The starting design is an antibody Fv modelled against the β-strands of the transcriptional activator HlyU from Nitrosomonadaceae, or possibly one domain of that protein. Every structure and binding effect described here comes from computation, and experiments would be needed to confirm them.

Target: MNAEYKGYKITAWAERDDTTGLWNGRYRILDEKGVVAYESFAEPTDDESKAHEAASAKARAWVDEQ

Starting design: VH: EVQLVQSGAEVKKPGSSVKVSCKASGGTFSKSYLSWVRQAPGQGLEWMGVIDLLNGLTNYAQKFQGRVTITADESTSTAYMELSSLRSEDTAVYYCARGGSFTYSILYWGQGTLVTVSS VL: NFMLTQPHSVSESPGKTVTISCTRSSGSIGGDFVQWYQQRPGSAPTTVIYENYRRLSGVPDRFSGSIDSSSNSASLTISGLKTEDEADYYCQSVDYSERSGVFGGGTKLTVL

Predicted complex (target, then binder):
């Protein structure tokens, strides 16, 4: 899922880790030039939707601190 | 299976340029990032730069800014690294390295290309 | 900007377990993914661990990666050491403020 936020482009998604059975929220943040400014992950959860929401929230938090 | 095959060894004079190629085979030139990493004889690994294979945008280590150019040709599934104004300390093995979904998570390495800079 | 510090060398006997550390000088080790590469003499590096603990396909399960937030370090652990494990090992992470990859200095593993 892509979102514009304070001049950044955020992509967030959830990936299932079949080893743990948990969902890893992941995100990528592009700056205004389209270069990767940051990318990381959220704490694993047992719910795909929660993993996605956590990744989106962490991405916005990172942007808020810039 | 993704494989990265690099061009052959080069001997260069100081002040000249070198262009090393890296052909991806056995897969798609997909949404990923390709880095160039070098290793001087007896030394560790040194990151040079990265290209986003989808949009061609690059980012270079400060040490190489102004001397390195990384490009890609989607039609041939080939990336290139050109290093200009060569000096003897640029003698190294140059590796292309391909990541997964994150910019710097290298999963696959090319075999390396020795570039020797000597007068 | 940060550095990744590895011991220059480690050694251990066949069949034993070794741990190679990778300590981050500033910022949290757990904030950015850590990779581990193996390089045998005369060969290109190969990826052993990516994203802190994930093994690349074909890597034996006796290789494992971990993160220790209290020491701000990552570790590569190799159990059941074999002579073919003798190699240089590099950790790697990302400095997003500099938009660059960061390698540790490398650790020579000797299996005696």
């Amino acid at each position: 899922m892509n979102a514009e936020y304070k001049g950044y482009k955020i992509t967030a998604w959830a990936e299932r880790d079949d080893t743990t059975g948990l969902w890893n929220g992941r995100y990528r943040i592009l700056d205004e030039k389209g270069v990767v400014a940051y990318e990381s992950f959220a704490e694993p959860t047992d719910d795909e939707s929660k993993a996605h929401e956590a990744a989106s929230a962490k991405a916005r938090a990172w942007v808020d601190e810039q | 299976e993704v494989q990265l095959v690099q061009s052959g060894a080069e001997v260069k004079k100081p002040g000249s340029s070198v262009k090393v190629s890296c052909k991806a085979s056995g897969g798609t030139f997909s949404k990923s990032y390709l880095s160039w990493v070098r290793q001087a004889p007896g030394q560790g690994l040194e990151w040079m730069g990265v290209i986003d294979l989808l949009n061609g945008l690059t980012n270079y280590a400060q040490k190489f800014q102004g001397r390195v150019t990384i490009t890609a040709d989607e039609s041939t599934s080939t990336a290139y690294m050109e290093l200009s104004s060569l000096r003897s300390e640029d003698t190294a093995v140059y590796y292309c390295a391909r990541g997964g979904s994150f910019t710097y998570s290298i999963l696959y390495w090319g075999q390396g290309t020795l570039v020797t800079v000597s007068s | 900007n940060f550095m990744l510090t590895q011991p220059h060398s480690v050694s251990e006997s066949p069949g034993k377990t070794v741990t190679i550390s990778c300590t981050r000088s500033s910022g949290s080790i757990g904030g950015d993914f850590v990779q581990w590469y193996q390089q045998r003499p005369g060969s290109a590096p190969t990826t052993v661990i990516y994203e802190n603990y994930r093994r690349l396909s074909g890597v034996p399960d006796r290789f494992s990666g971990s993160i220790d937030s209290s020491s701000n370090s990552a570790s590569l652990t190799i159990s059941g050491l074999k002579t073919e494990d003798e190699a240089d090992y590099y950790c790697q992470s990302v400095d997003y403020s500099e938009r660059s990859g960061v390698f540790g200095g490398g650790t020579k593993l000797t299996v005696l």

HC and LC mark the binder's heavy and light chains, each numbered sequentially rather than by an antibody scheme. In CDR-H3, the backbone of HC S101 hydrogen-bonds to target R28, HC F102 rests against target W13, R26, E39 and S40, and HC T103 hydrogen-bonds to target E39 through both backbone and side chain.

In CDR-L1, LC G31 makes backbone hydrogen bonds to target Y38 and S40, LC D32 bonds to target Y38, and LC F33 meets target F41. In CDR-L2, LC E51 forms a salt bridge with target R26, which also has the like-charged LC R54 nearby. In CDR-L3, LC Y96 lies along target A37, Y38 and E39 and hydrogen-bonds to that glutamate, while LC R99 pairs with target D31 and touches target V35. This design is the first baseline, the best so far against which each step is judged.

Q: What happens when HC S101Q puts a longer polar side chain into CDR-H3?

A: The mutation is predicted to be neutral. Glutamine keeps the backbone hydrogen bond to target R28 but finds no new partner, and neighbouring HC F102 loses touch with target W13 and S40. The extra length brings no evident gain in this setting, so the baseline keeps serine.

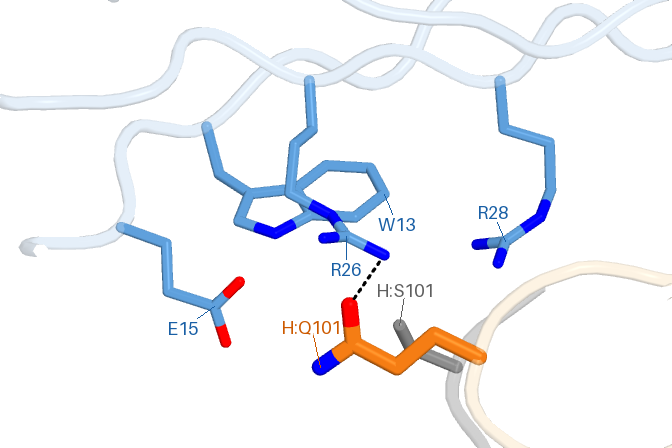
HC S101Q is shown with the old side chain in gray, the new one in orange, and target W13, E15, R26 and R28 in blue. Here and below, any dashes link polar atoms that lie close in one sampled model; the text goes by what most predictions agree on, which may be fewer bonds.

Q: How does the design fare with LC Y96A, which trims a CDR-L3 tyrosine to a methyl group?

A: This is predicted to impair binding severely. The variant cannot be placed reliably on the target, so its contacts are unknown. Alanine has neither the ring that covers target A37, Y38 and E39 nor the hydroxyl to bond with the glutamate, which plausibly explains the loss. The baseline is unchanged.

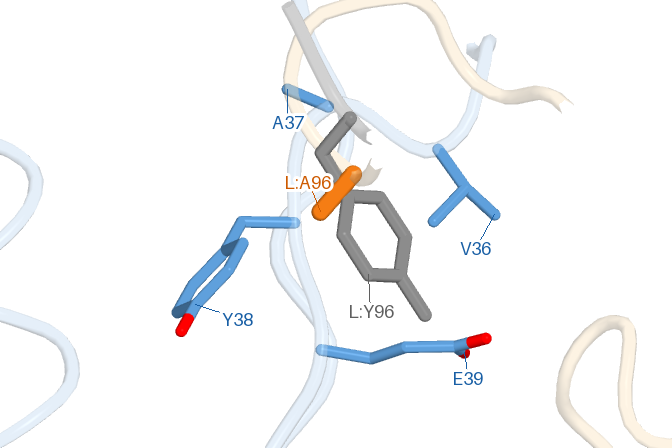
LC Y96A is laid onto the earlier design's pose beside target V36, A37, Y38 and E39.

Q: And LC Y96I, with a branched hydrocarbon at the same position?

A: Isoleucine is also predicted to be strongly deleterious, and again no trustworthy bound arrangement emerges. It offers more nonpolar surface than alanine, but its side chain is not flat and cannot hydrogen-bond to target E39. Hydrophobicity alone seems insufficient, and tyrosine stays.

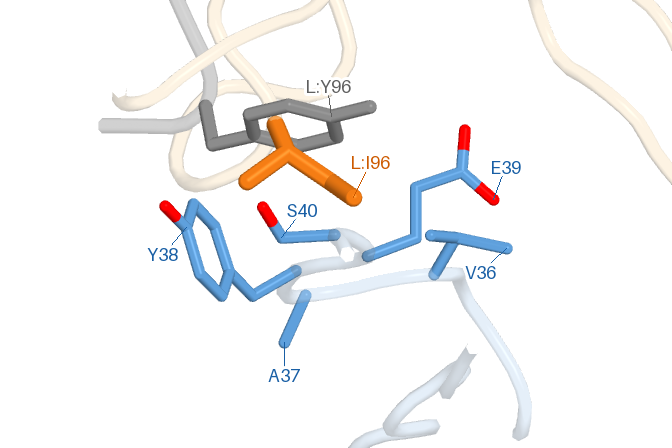
LC Y96I is overlaid on the earlier design's pose with target V36, A37, Y38, E39 and S40.

Q: What comes of LC G31D, which gives a CDR-L1 glycine an acidic side chain?

A: It is predicted to improve binding. The backbone hydrogen bonds to target Y38 and S40 are present before and after, and aspartate adds no contact, so the contacts do not explain the gain. One possibility is that replacing flexible glycine steadies the loop in a shape suited to those bonds. LC G31D joins the baseline.

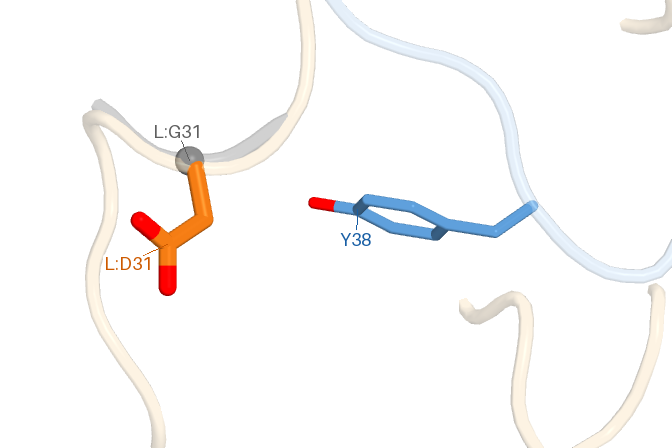
LC G31D is shown next to target Y38.

Q: What does shortening a CDR-L3 valine with LC V94A do?

A: The change is predicted to be beneficial. Neither valine nor alanine makes lasting contact with the target, but a hydrogen bond appears elsewhere, between HC Y33 and target R28. The effect is probably indirect, with the smaller side chain perhaps letting the loops of the two chains settle differently. The baseline is now LC G31D + LC V94A.

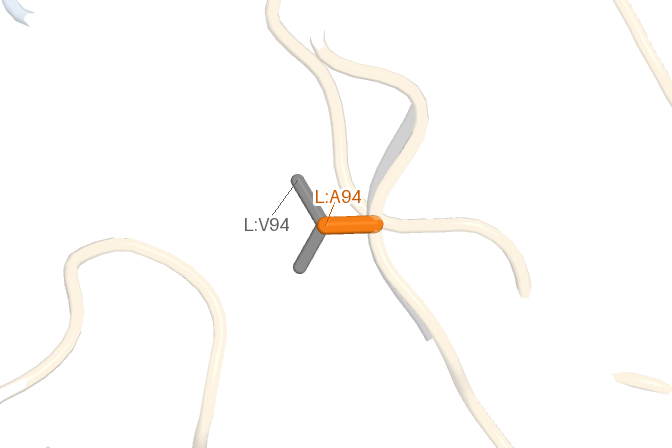
LC V94A is shown with no target residue near enough to draw.

Q: Suppose HC T103K brings a positive charge into CDR-H3. What follows?

A: Lysine is predicted to impair binding greatly. Threonine holds target E39 through backbone and side-chain hydrogen bonds, whereas the variant has no dependable placement to inspect. A lysine near a glutamate looks attractive on paper, but its amine sits at the end of a long chain and may overshoot a partner that threonine reaches at close range. The baseline keeps threonine.

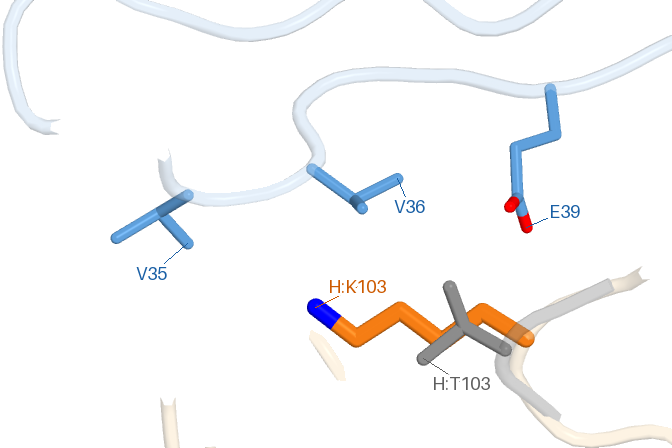
HC T103K is laid onto the earlier design's pose near target V35, V36 and E39.

Q: How does a flexible, unbranched side chain do in CDR-L3, as in LC Y96M?

A: It is predicted to be highly deleterious. In the current baseline, tyrosine lies against target V36, Y38 and E39 and hydrogen-bonds to the glutamate. Methionine still touches target Y38 and E39, but gives up the valine contact and the hydrogen bond. In CDR-L1, the LC D31 backbone and LC D32 also lose their bonds to target Y38, suggesting that the tyrosine helps seat the neighbouring loop. The mutation is dropped.

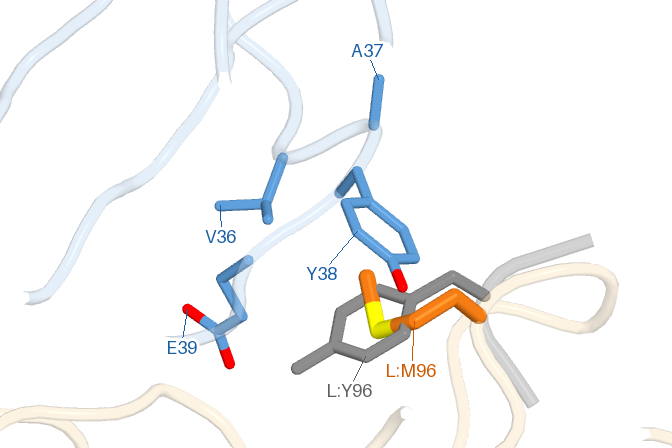
LC Y96M is shown among target V36, A37, Y38 and E39.

Q: What about leucine there, with LC Y96L?

A: A large loss of binding is predicted, and the baseline stands. The modelled complex is too uncertain to yield contacts. Leucine branches farther from the backbone than isoleucine does, so the trouble is unlikely to be branching alone. Both lack the aromatic ring and the hydroxyl that tyrosine presents to the target strand.

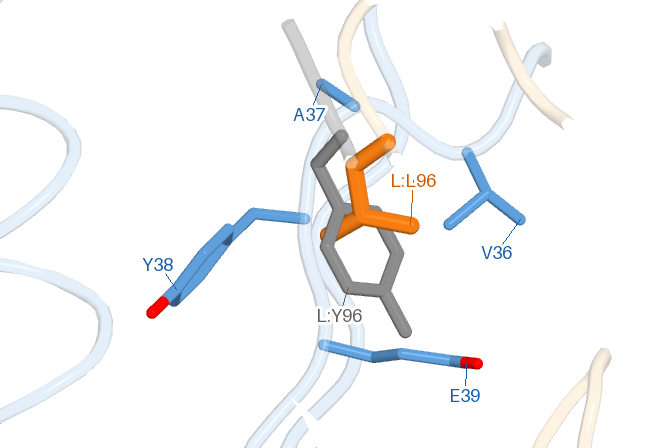
LC Y96L appears with target V36, A37, Y38 and E39.

Q: What does HC S101Q do in CDR-H3 when made on top of LC G31D + LC V94A?

A: Here it is predicted to improve binding. Serine offers only the backbone hydrogen bond to target R28. Glutamine retains it, lies against target W13 and R26, and hydrogen-bonds to target E15 and R26. An amide can both donate and accept hydrogen bonds, which suits a patch where an acid sits near an arginine.

The same mutation is predicted to be neutral in the starting design, so its value depends on its surroundings. The light-chain mutations may position CDR-H3 to use the longer side chain, though their separate roles in this are untested. HC S101Q is carried forward with them.

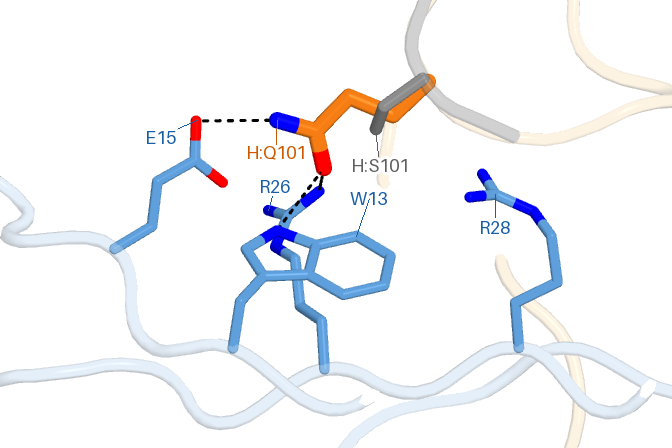
HC S101Q is shown alongside target W13, E15, R26 and R28.

Q: Next door in CDR-H3, what is the effect of HC F102N, an amide in place of an aromatic ring?

A: The swap is predicted to impair binding. Phenylalanine in this baseline touches target W13, E39 and S40, while asparagine reaches only the glutamate. HC Q101 also loses its contact with target W13 and its hydrogen bond to target R26, and LC Y96 parts from target V36. A new salt bridge between LC R54 and target E15 apparently does not make up the difference. Phenylalanine remains.

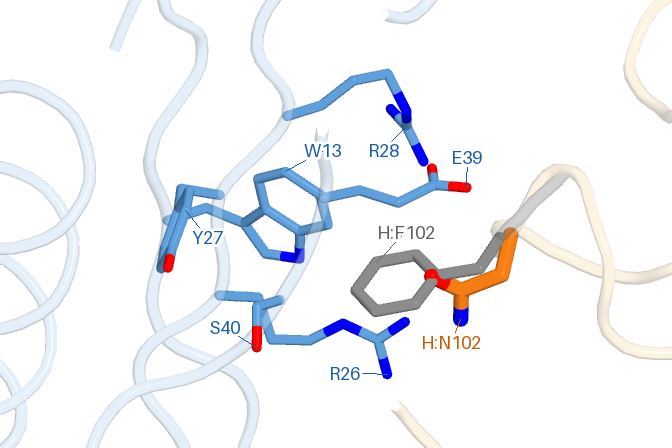
HC F102N is shown with target W13, R26, Y27, R28, E39 and S40.

Q: How does HC F102H, with a smaller and more polar ring, compare with the baseline?

A: Histidine is predicted to be strongly deleterious. It stays against target E39 and gains a hydrogen bond to target R26, but no longer meets target W13 or S40. HC Q101 loses its contact with target W13 and its bond to target E15, and LC F33 comes away from target R26. Taken with asparagine, this suggests that the site prefers a broad nonpolar face, although the contacts do not clearly say why histidine costs more. The baseline is retained.

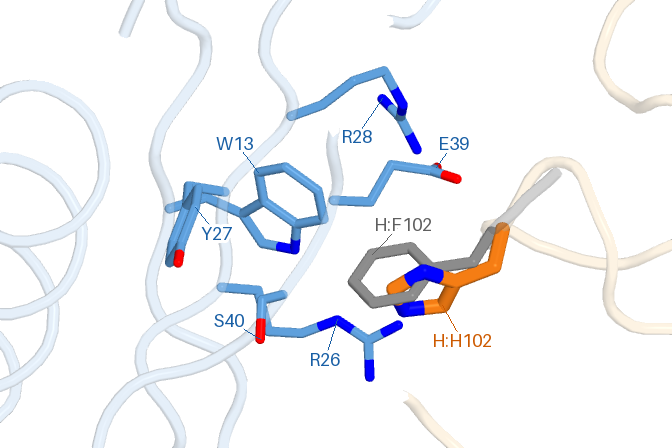
HC F102H is drawn beside target W13, R26, Y27, R28, E39 and S40.

Q: What happens in CDR-H1 when HC L34N trades a hydrophobic residue for a polar one?

A: Predicted binding is essentially unchanged. Neither residue engages the target in a sustained way, which may be why the change in chemistry matters so little. The baseline keeps leucine.

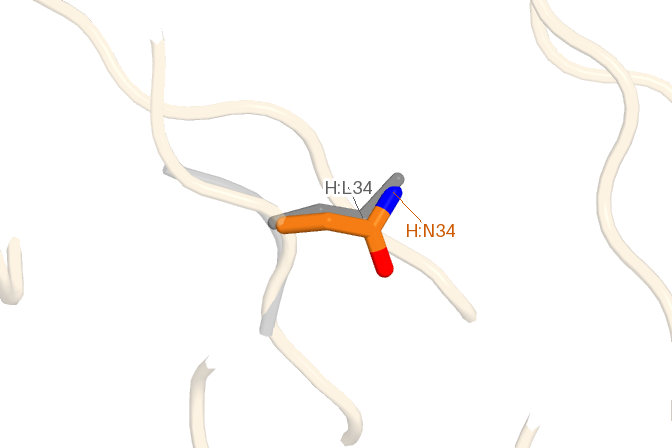
HC L34N is shown without target residues, as none lies close enough.

Q: And if LC E98V removes a negative charge from CDR-L3?

A: This step is predicted to be neutral. Although it falls between LC Y96 and LC R99, which both meet the target, neither glutamate nor valine has a persistent partner there. Belonging to a contacting loop does not by itself make a residue part of the interface. The mutation is not adopted.

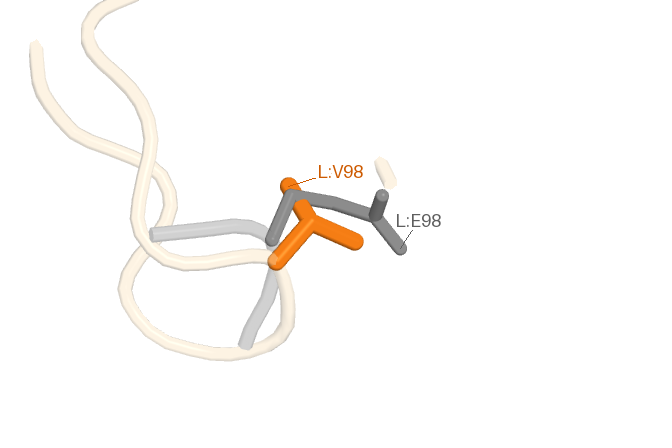
LC E98V is shown with no target residue within drawing range.

Q: What results from HC T103Y, which moves this CDR-H3 hydroxyl to the end of a ring?

A: Tyrosine is predicted to be deleterious. The backbone hydrogen bond to target E39 survives and the residue gains contact with target V36, but the side-chain bond to the glutamate disappears. As with lysine, the polar group probably sits too far out to do threonine's job, so threonine stays.

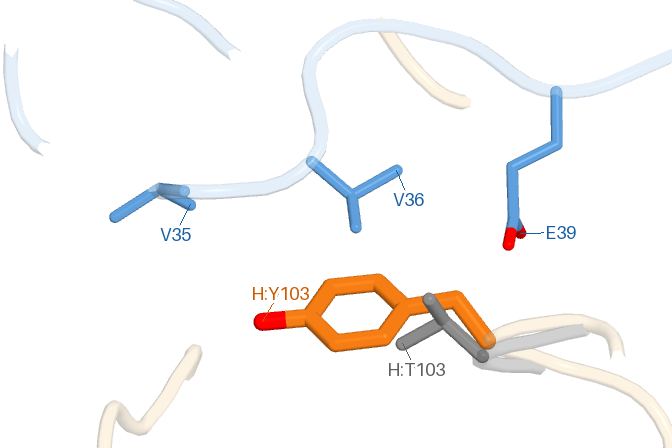
HC T103Y is shown near target V35, V36 and E39.

Q: How does LC Y96A in CDR-L3 behave on the baseline of LC G31D + LC V94A + HC S101Q?

A: Once more it is predicted to impair binding severely, and it is set aside. The variant has no reliable position on the target, and it lacks the side chain that spans target V36, Y38 and E39 and bonds to the glutamate. The gains elsewhere do not appear to make this tyrosine dispensable.

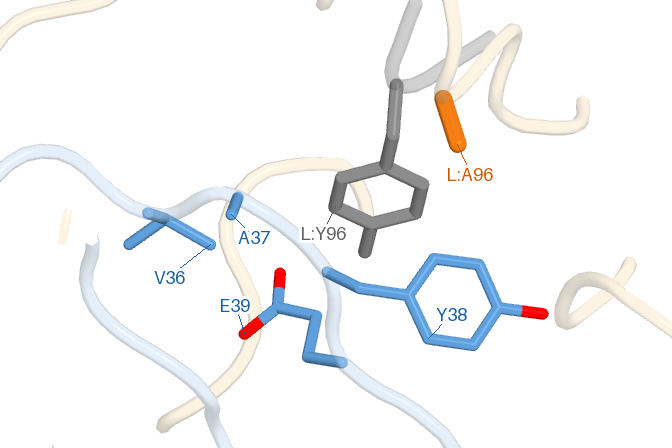
LC Y96A is superimposed on the earlier design's pose with target V36, A37, Y38 and E39.

The best design of the series is LC G31D + LC V94A + HC S101Q. It is predicted to bind far better than the start, and its interface is modelled with confidence.

Final design: VH: EVQLVQSGAEVKKPGSSVKVSCKASGGTFSKSYLSWVRQAPGQGLEWMGVIDLLNGLTNYAQKFQGRVTITADESTSTAYMELSSLRSEDTAVYYCARGGQFTYSILYWGQGTLVTVSS VL: NFMLTQPHSVSESPGKTVTISCTRSSGSIGDDFVQWYQQRPGSAPTTVIYENYRRLSGVPDRFSGSIDSSSNSASLTISGLKTEDEADYYCQSADYSERSGVFGGGTKLTVL

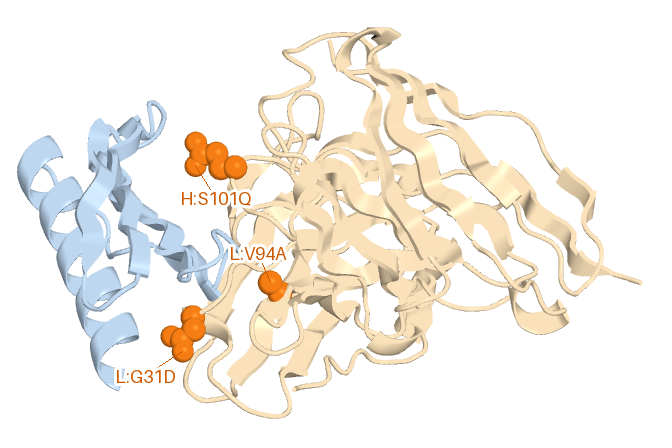
The whole final complex shows the target in pale blue, the binder in pale orange, and the side chains of LC G31D + LC V94A + HC S101Q as orange spheres.

For this target, the predictions favor a binder that holds the stretch from target V36 to F41 while reaching across to target W13, E15, R26 and R28. They favor tyrosine at LC 96, for its ring and hydroxyl together, and threonine at HC 103 as a short hydrogen-bonding partner for target E39. HC 102 does best with phenylalanine's nonpolar ring, and HC 101 with glutamine's long amide, provided that aspartate at LC 31 and alanine at LC 94 accompany it.

Around that core, the modelled interface pairs LC D32 with target Y38, LC F33 with target R26 and F41, LC E51 with target R26, LC R99 with target D31, and HC L57 with target G34, though no step tests those binder positions. The mutations tried at HC 34 and LC 98 make little predicted difference. The predictions argue against alanine or other nonaromatic hydrophobic residues at LC 96, smaller polar residues at HC 102, and long or bulky side chains at HC 103, even one whose charge seems to complement the target.